Fitting a minibinder to a haloacid dehalogenase

How does a small protein hold on to a surface where leucines and aromatic rings lie among acidic and basic side chains? Covering nonpolar atoms is favorable, but covering a charge costs it the water around it, and a binder must balance the two. Our target, a haloacid dehalogenase from Gammaproteobacteria, poses this problem across a mostly helical site. All structures and binding effects here are predictions from modelled interfaces, and none has been measured.

The target sequence is: MSKSCLLFDNDGTLVDSEYLCNLGIAHAFLELDVTLDADDLVKHYRGMKLSEIMASISRQYSVELPDDFISSYRKRVASLFDKHLTPIEGVVYALDHLHHRKAVVSNGPRQKIEHALNVCQLRGYFNDNIFSAYDIGYYKPNPQIYLDVAAMMKVSPNQCVVIEDSKVGAEAGSRAGITTLFYNRYNETLSLPHVTSFNDMKQLPKMIANVS

The starting binder, our first parent sequence, is: MTKEELEKEIRLLISRGPDLSNLPPPGKKLYKRFKKRNGGFSPSDDLTNTELWILYDYLSDFIPDI

Co-folded model of the target and the binder:
């Protein structure tokens, strides 16, 4: 079946945001006299909801979070993005060599997705095809998010390829029955129907050709 | 970034005259540890890569505009 539409995750797939988000956590907790290592946070909490991460750390270190803790964290992360956010290594090369219709599909709110894409100068590859779980009403790993986006893009699921970096997102693609390419930066074990792993974003055009 | 790269960037930011008086308390604490370390004092005050990143980010917030 010919592939005509590419459905990209944002964080960890297009934009190299994972470390900065966890640096923001370390930053915020340092203000409560808790010293955390951002690389350890990436390793332990990748793919988890922010509220669950905050609760886990708060309990582990027996600290109370101020009422403005989450809002202060989000402002710090937005500032970190403005200063330091870059595209995932190799993703610009990959996007330049891919001529399919493309969309972004993310569990994050639309404003955050747009901000990250603008900072990284990636918006032009996707134009208005930016889809947030907040707007759609279904979150990964629920496959409906990818099925709904395929319908909005006016393609069948078997014409799509999902590009994901998280187990949660890969599960959504797998359960949707959509060919899914899992960008496996952290050498994770993942065995799901319809999912193939790769670890070099510059190989993405070849990976897509091979499944087309 | 390596620690060495972060330390270099921090020194460059310091050379631009950041407003240290307005640095938040955790930033002041990190800056004090950074300054003590670079004065040839004990390695027991070594900052982690994460702590150097946080110091770098704090200092970048307080660089005067042109």
């Amino acid at each position: 079946m010919s592939k005509s539409c590419l459905l990209f995750d944002n964080d960890g797939t297009l934009v190299d945001s994972e470390y900065l988000c966890n640096l923001g956590i370390a930053h915020a907790f340092l203000e409560l006299d808790v010293t955390l290592d951002a690389d350890d946070l990436v390793k332990h909490y990748r793919g988890m909801k922010l509220s669950e991460i905050m609760a886990s750390i708060s309990r582990q270190y027996s600290v109370e979070l101020p009422d403005d803790f989450i809002s202060s964290y989000r402002k710090r992360v937005a500032s970190l993005f403005d200063k330091h956010l870059t595209p995932i290594e190799g993703v610009v090369y990959a996007l330049d060599h891919l001529h399919h219709r493309k969309a972004v599909v993310s569990n994050g709110p639309r404003q955050k997705i747009e901000h990250a894409l603008n900072v990284c100068q990636l918006r032009g590859y996707f134009n208005d095809n930016i889809f947030s779980a907040y707007d759609i009403g279904y979150y990964k790993p629920n496959p409906q998010i990818y099925l709904d986006v395929a319908a909005m893009m006016k393609v069948s699921p078997n014409q799509c390829v999902v590009i994901e970096d998280s187990k949660v997102g890969a599960e959504a693609g797998s359960r949707a029955g959509i060919t899914t390419l899992f960008y496996n930066r952290y050498n994770e074990t993942l065995s799901l129907p319809h999912v193939t792993s790769f670890n070099d974003m510059k190989q993405l055009p070849k990976m897509i050709a091979n499944v087309s | 970034m390596t620690k060495e790269e972060l330390e270099k960037e921090i020194r460059l930011l310091i050379s631009r005259g950041p407003d240290l008086s307005n640095l938040p308390p955790p930033g002041k604490k990190l800056y004090k540890r950074f300054k003590k370390r670079n004065g040839g004092f004990s390695p027991s005050d070594d900052l982690t890569n994460t702590e150097l990143w946080i110091l770098y980010d704090y200092l970048s917030d307080f660089i005067p505009d042109i």

The binder meets the target mainly through its third helix, with help from its second. Each variant is compared with the parent sequence, the best design up to that point.

What does Ile54Trp do? The binder's Ile54, in the third helix, rests against target Ala26, His27 and Leu30. Predicted affinity falls steeply, and no reliable bound arrangement emerges. The indole ring is probably too large for the space.

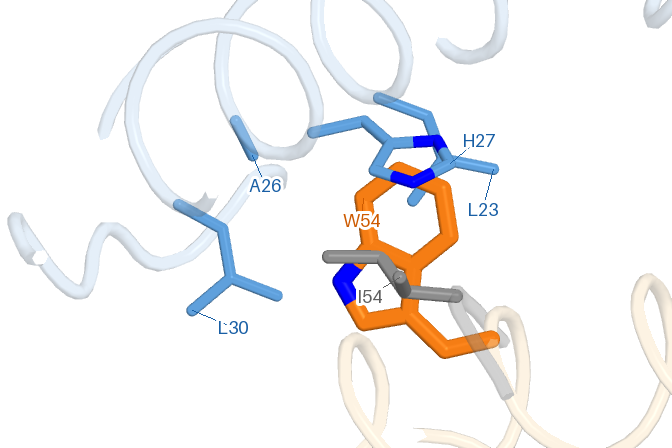
Ile54Trp beside target Leu23, Ala26, His27 and Leu30, with the old side chain gray, the new one orange and target residues blue. The close-ups each come from a single predicted structure, whose polar contacts are dashed; the text counts only contacts that most of the models share.

What about Asp61Glu, further along that helix, where the aspartate forms salt bridges with target Arg76 and Lys83? Predicted binding is essentially unchanged, so the parent sequence stays. The glutamate keeps only the Arg76 bridge, and binder Asp57 and Ser60 also let go of Lys83, while binder Tyr58 gains a hydrogen bond to target His27.

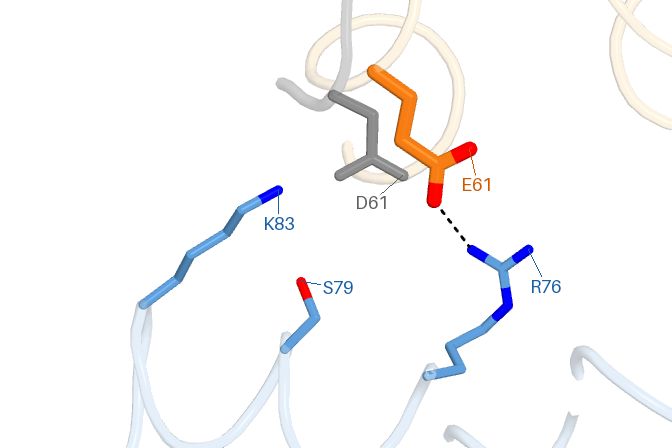
Asp61Glu with target Arg76, Ser79 and Lys83.

How does Ile54Arg fare against the isoleucine's neighbors, target Ala26, His27 and Leu30? It is predicted to bind far worse, with no trustworthy placement on the target. A long, charged side chain presumably suits this largely nonpolar patch poorly.

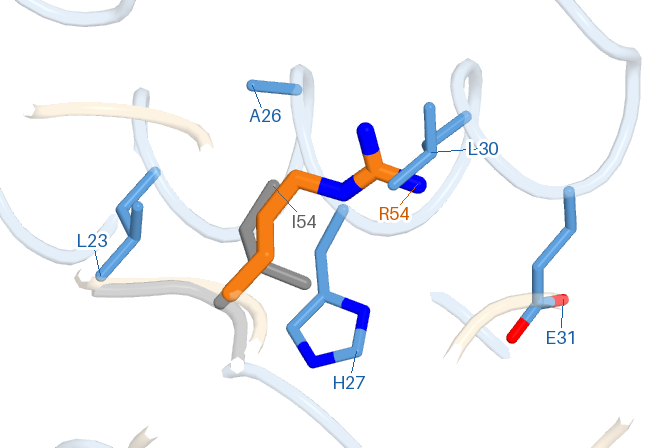
Ile54Arg, laid onto the parent's pose, near target Ala26, His27, Leu30 and Glu31.

What follows from Pro26Glu, in the second helix, where the proline lies against target Leu30 and Glu31? This variant underperforms in silico. The glutamate touches the same residues but brings its negative charge close to Glu31. Repulsion is the likely cause, and binder Leu30, Ile54 and Asp57 lose contacts too.

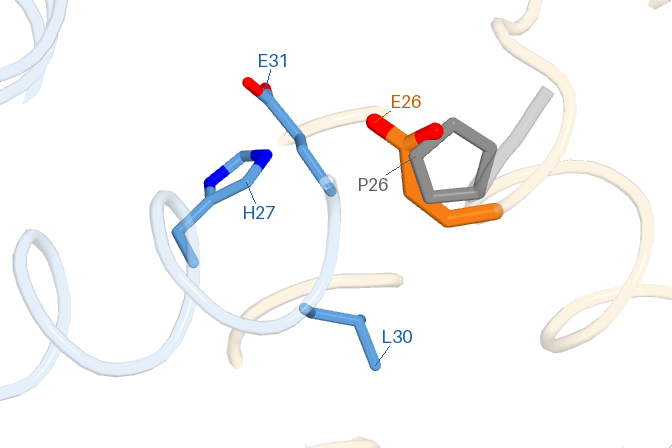
Pro26Glu with target His27, Leu30 and Glu31.

And Ile54Ser, at the position nestled against target Ala26, His27 and Leu30? Predicted affinity drops sharply. Serine hydrogen-bonds to His27 but gives up the isoleucine's packing, and binder Leu30 loses touch with target Leu30. One polar bond apparently cannot repay the lost nonpolar contact.

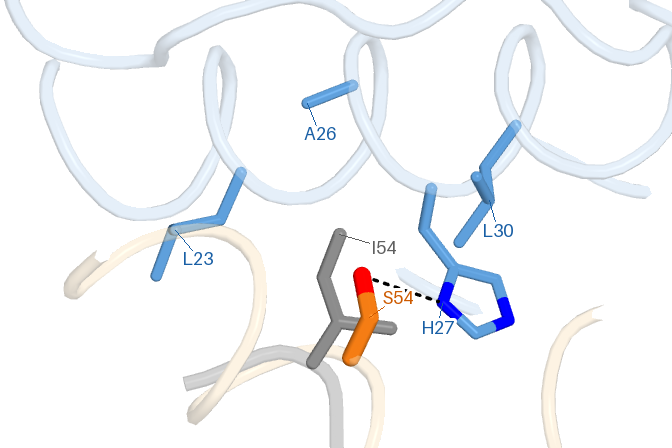
Ile54Ser with target Leu23, Ala26, His27 and Leu30.

What should we expect of Ile66Asn, at a terminal binder residue with no lasting target contact? The prediction hardly moves. Asparagine makes no steady contact either, so the interface has little reason to respond.

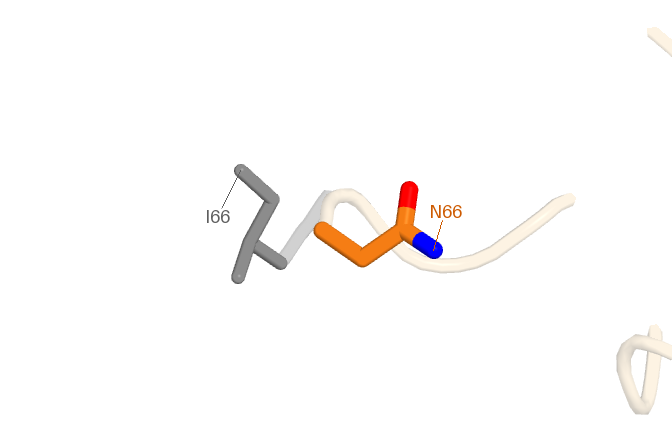
Ile66Asn, with no target residue near enough to draw.

How about Lys29Arg, where the second-helix lysine just grazes target Asp33? It performs on a par with the parent sequence in silico. Arginine does form a salt bridge with Asp33, but at the rim of an interface, water may compete away the benefit.

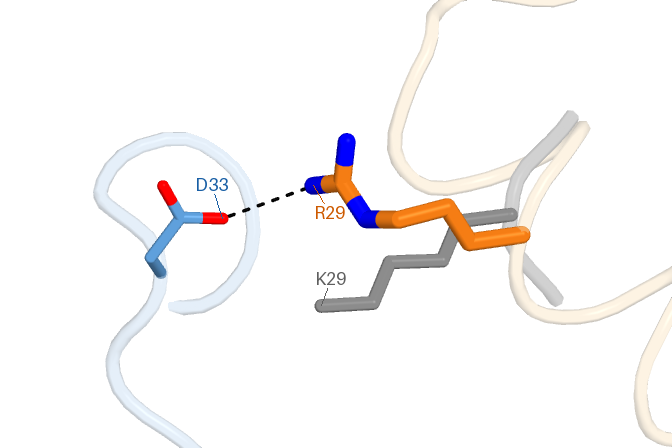
Lys29Arg with target Asp33.

What happens with Asp57Thr? This third-helix aspartate hydrogen-bonds to target His27, lies against His27 and Leu80, and pairs with Arg76 and Lys83. The variant is predicted to bind better and becomes the parent sequence. Threonine packs against His27 and Arg76 without any salt bridge. Binder Tyr58 gains a hydrogen bond to His27, and binder Ser60 loses its bond to Lys83. Perhaps sheltering the carboxylate from water costs more than its partners repay, so a small neutral side chain fits better.

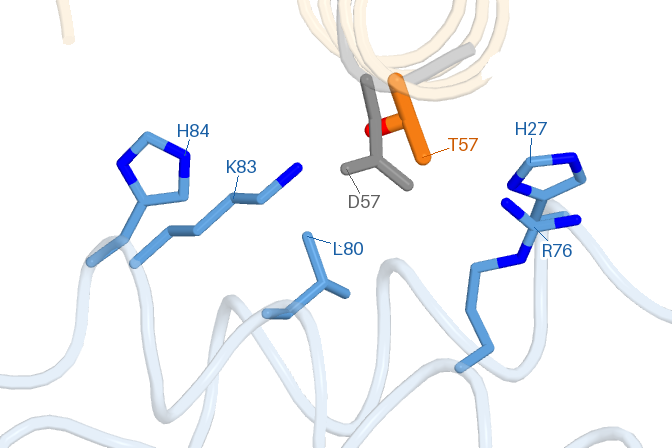
Asp57Thr with target His27, Arg76, Leu80, Lys83 and His84.

What does Asp61Glu do in this parent sequence, where the aspartate bridges only to target Arg76? Predicted affinity rises, and Glu61 is carried forward with Thr57. The Arg76 bridge persists, binder Tyr56 gains a hydrogen bond to target His84, and binder Asn49 loses one to target Tyr19. With Asp57 gone, the longer acid may reach Arg76 more comfortably. The same replacement made no difference earlier, so its value depends on its neighbors.

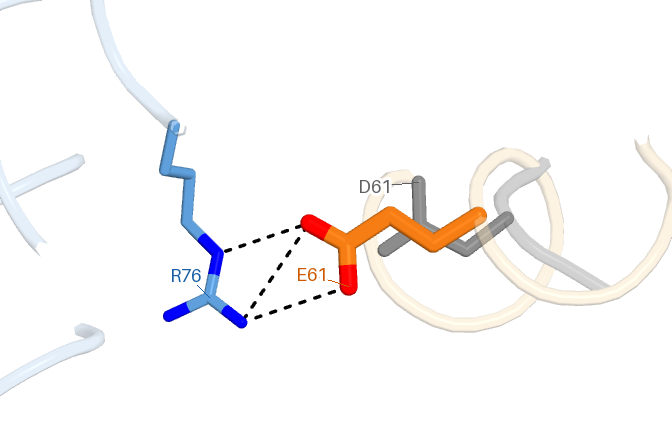
Asp61Glu with target Arg76.

What of Ser60Gln, at a third-helix serine that now only brushes target Lys83? Predicted binding holds level. Glutamine skims Lys83 and His84 without gripping either, while binder Trp53 loses contact with target Leu20 and binder Tyr56 its bond to His84. The extra length seems to find no firm partner.

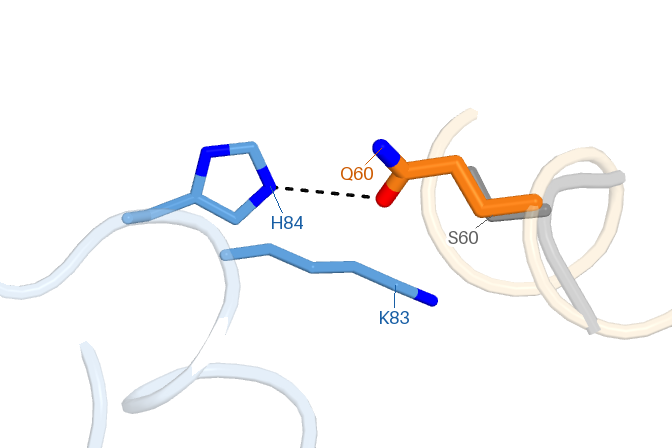
Ser60Gln with target Lys83 and His84.

How does Asn49Arg behave, early in the third helix, where asparagine makes glancing contact with target Tyr19? It is predicted to bind about as well as the parent sequence. Arginine lies against Tyr19 and pairs with target Asp39, but fixing a flexible, well-hydrated side chain may cost what these contacts earn.

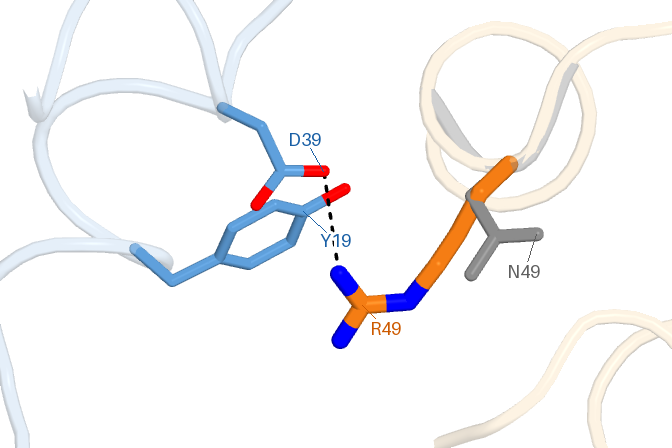
Asn49Arg with target Tyr19 and Asp39.

What comes of Gly39Glu, in a binder loop position that makes no steady target contact? Predicted affinity stays put. The glutamate also remains clear of the target, presumably leaving its charge in water.

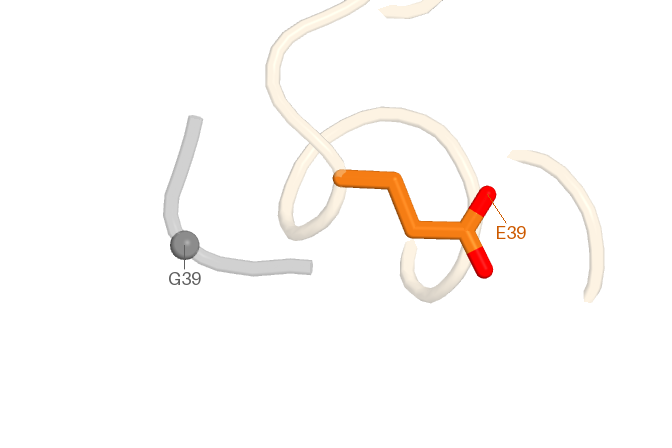
Gly39Glu, with the old binder laid onto the new pose and no target residue within drawing range.

And Asn38Ile next door, where the asparagine likewise has no regular partner on the target? Again the prediction is much the same. Isoleucine finds no target surface to cover, so its greasiness probably earns nothing.

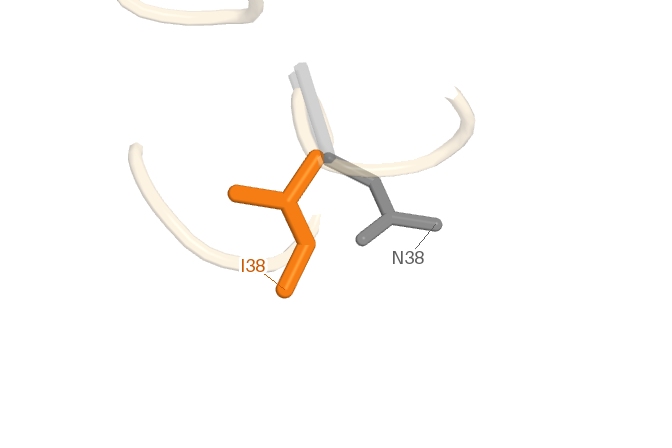
Asn38Ile, with no target residue close enough to show.

What does Pro26Ala do to the proline's contact with target Leu30 and Glu31? The variant matches the parent sequence in silico. Alanine touches both residues; binder Leu30 regains target Leu30, while binder Trp53 loses target Leu20. Set beside the glutamate result, this suggests that a small, uncharged side chain suffices, with or without a ring.

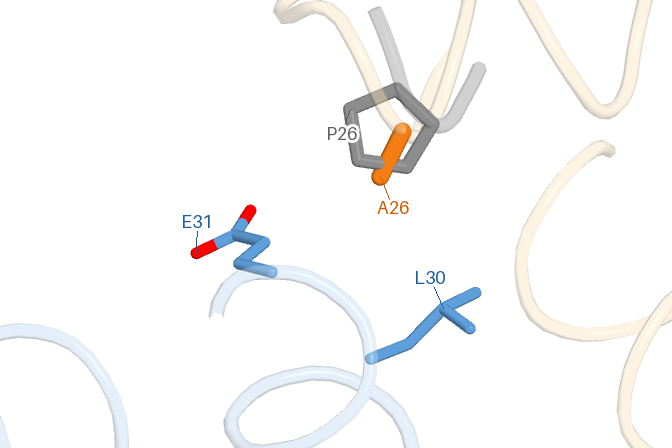
Pro26Ala with target Leu30 and Glu31.

How does Ile54Lys fare, with the isoleucine now resting on target His27 and Leu30? It underperforms severely in silico, and its position on the target is uncertain. Taken with tryptophan, arginine and serine, lysine points to a spot that needs both moderate size and nonpolar character.

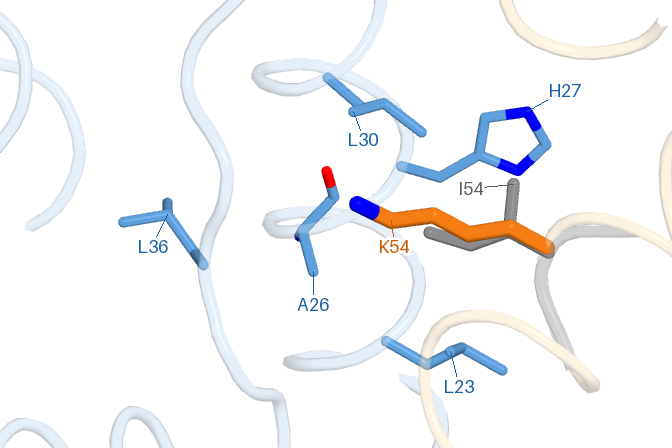
Ile54Lys, laid onto the parent's pose, near target Ala26, His27, Leu30 and Leu36.

What about Asn49Tyr, at the asparagine that lightly touches target Tyr19? Predicted binding neither improves nor declines. The new ring packs against Tyr19, yet as with arginine, more contact brings no gain, perhaps because this edge remains open to water.

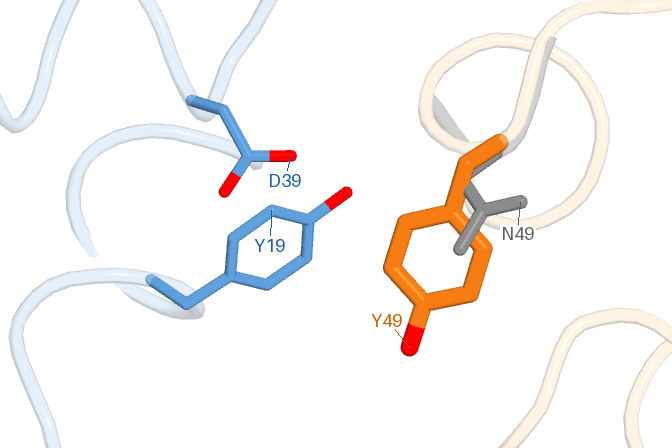
Asn49Tyr with target Tyr19 and Asp39.

What is the effect of Tyr58Ala, when this third-helix tyrosine both lies against and hydrogen-bonds to target His27 and Glu31? Predicted affinity is about the same, although alanine only just reaches His27. The contacts do not explain why so much can be removed so cheaply.

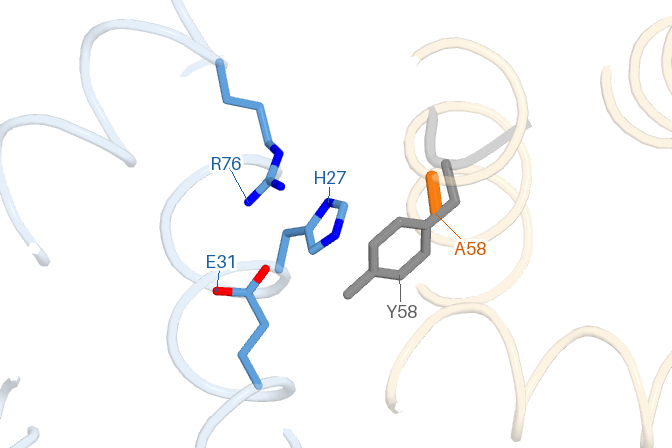
Tyr58Ala with target His27, Glu31 and Arg76.

And Tyr58Phe, at the same tyrosine, with its packing and hydrogen bonds to target His27 and Glu31? This variant is predicted to bind worse. Phenylalanine keeps only the His27 packing, while binder Asn49 regains its bond to target Tyr19. Lost hydrogen bonds alone cannot be the reason, since alanine loses them too. Possibly a bare ring screens these polar residues from water without partnering them, whereas alanine lets water in.

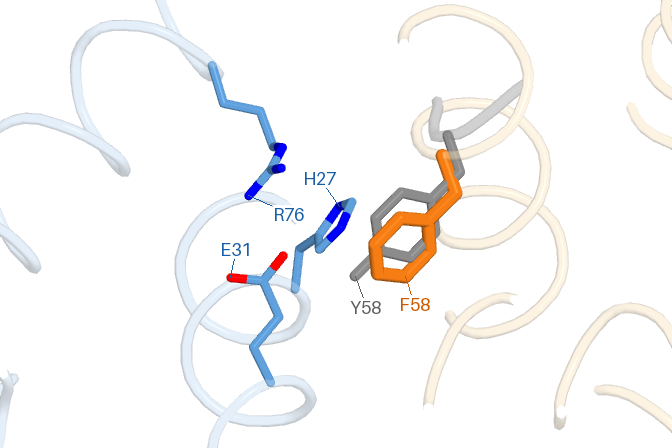
Tyr58Phe with target His27, Glu31 and Arg76.

The best design overall carries Asp57Thr + Asp61Glu. It outperforms the starting binder in silico, and its interface is modelled with confidence.

Its sequence is: MTKEELEKEIRLLISRGPDLSNLPPPGKKLYKRFKKRNGGFSPSDDLTNTELWILYTYLSEFIPDI

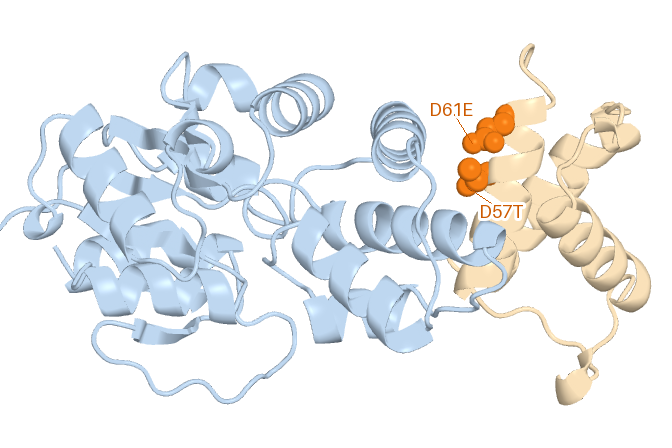
The final complex, with the target pale blue, the binder pale orange and the side chains that differ from the start as orange spheres.

So what does this target want? The predictions favor a medium-sized nonpolar side chain at binder position 54, against target His27 and Leu30, where nothing tried can stand in for isoleucine. They favor neutral threonine at 57 and, in its company, glutamate at 61 to pair with target Arg76. Position 26 does well with proline or alanine, and 58 with tyrosine or alanine.

The modelled interface also rests on binder residues that are never varied here. Trp53 covers target Tyr19, Leu20, Leu23 and His84, Tyr56 packs against and hydrogen-bonds to His84, and Thr50 hydrogen-bonds to target Asp37 and the backbone of Ala38.

The predictions argue against bulky, charged or small polar residues at 54, an acid at 26 beside target Glu31, and phenylalanine at 58. Extra contacts from positions 29, 49 and 60 bring no predicted gain, nor do the replacements in the distant loop and tail.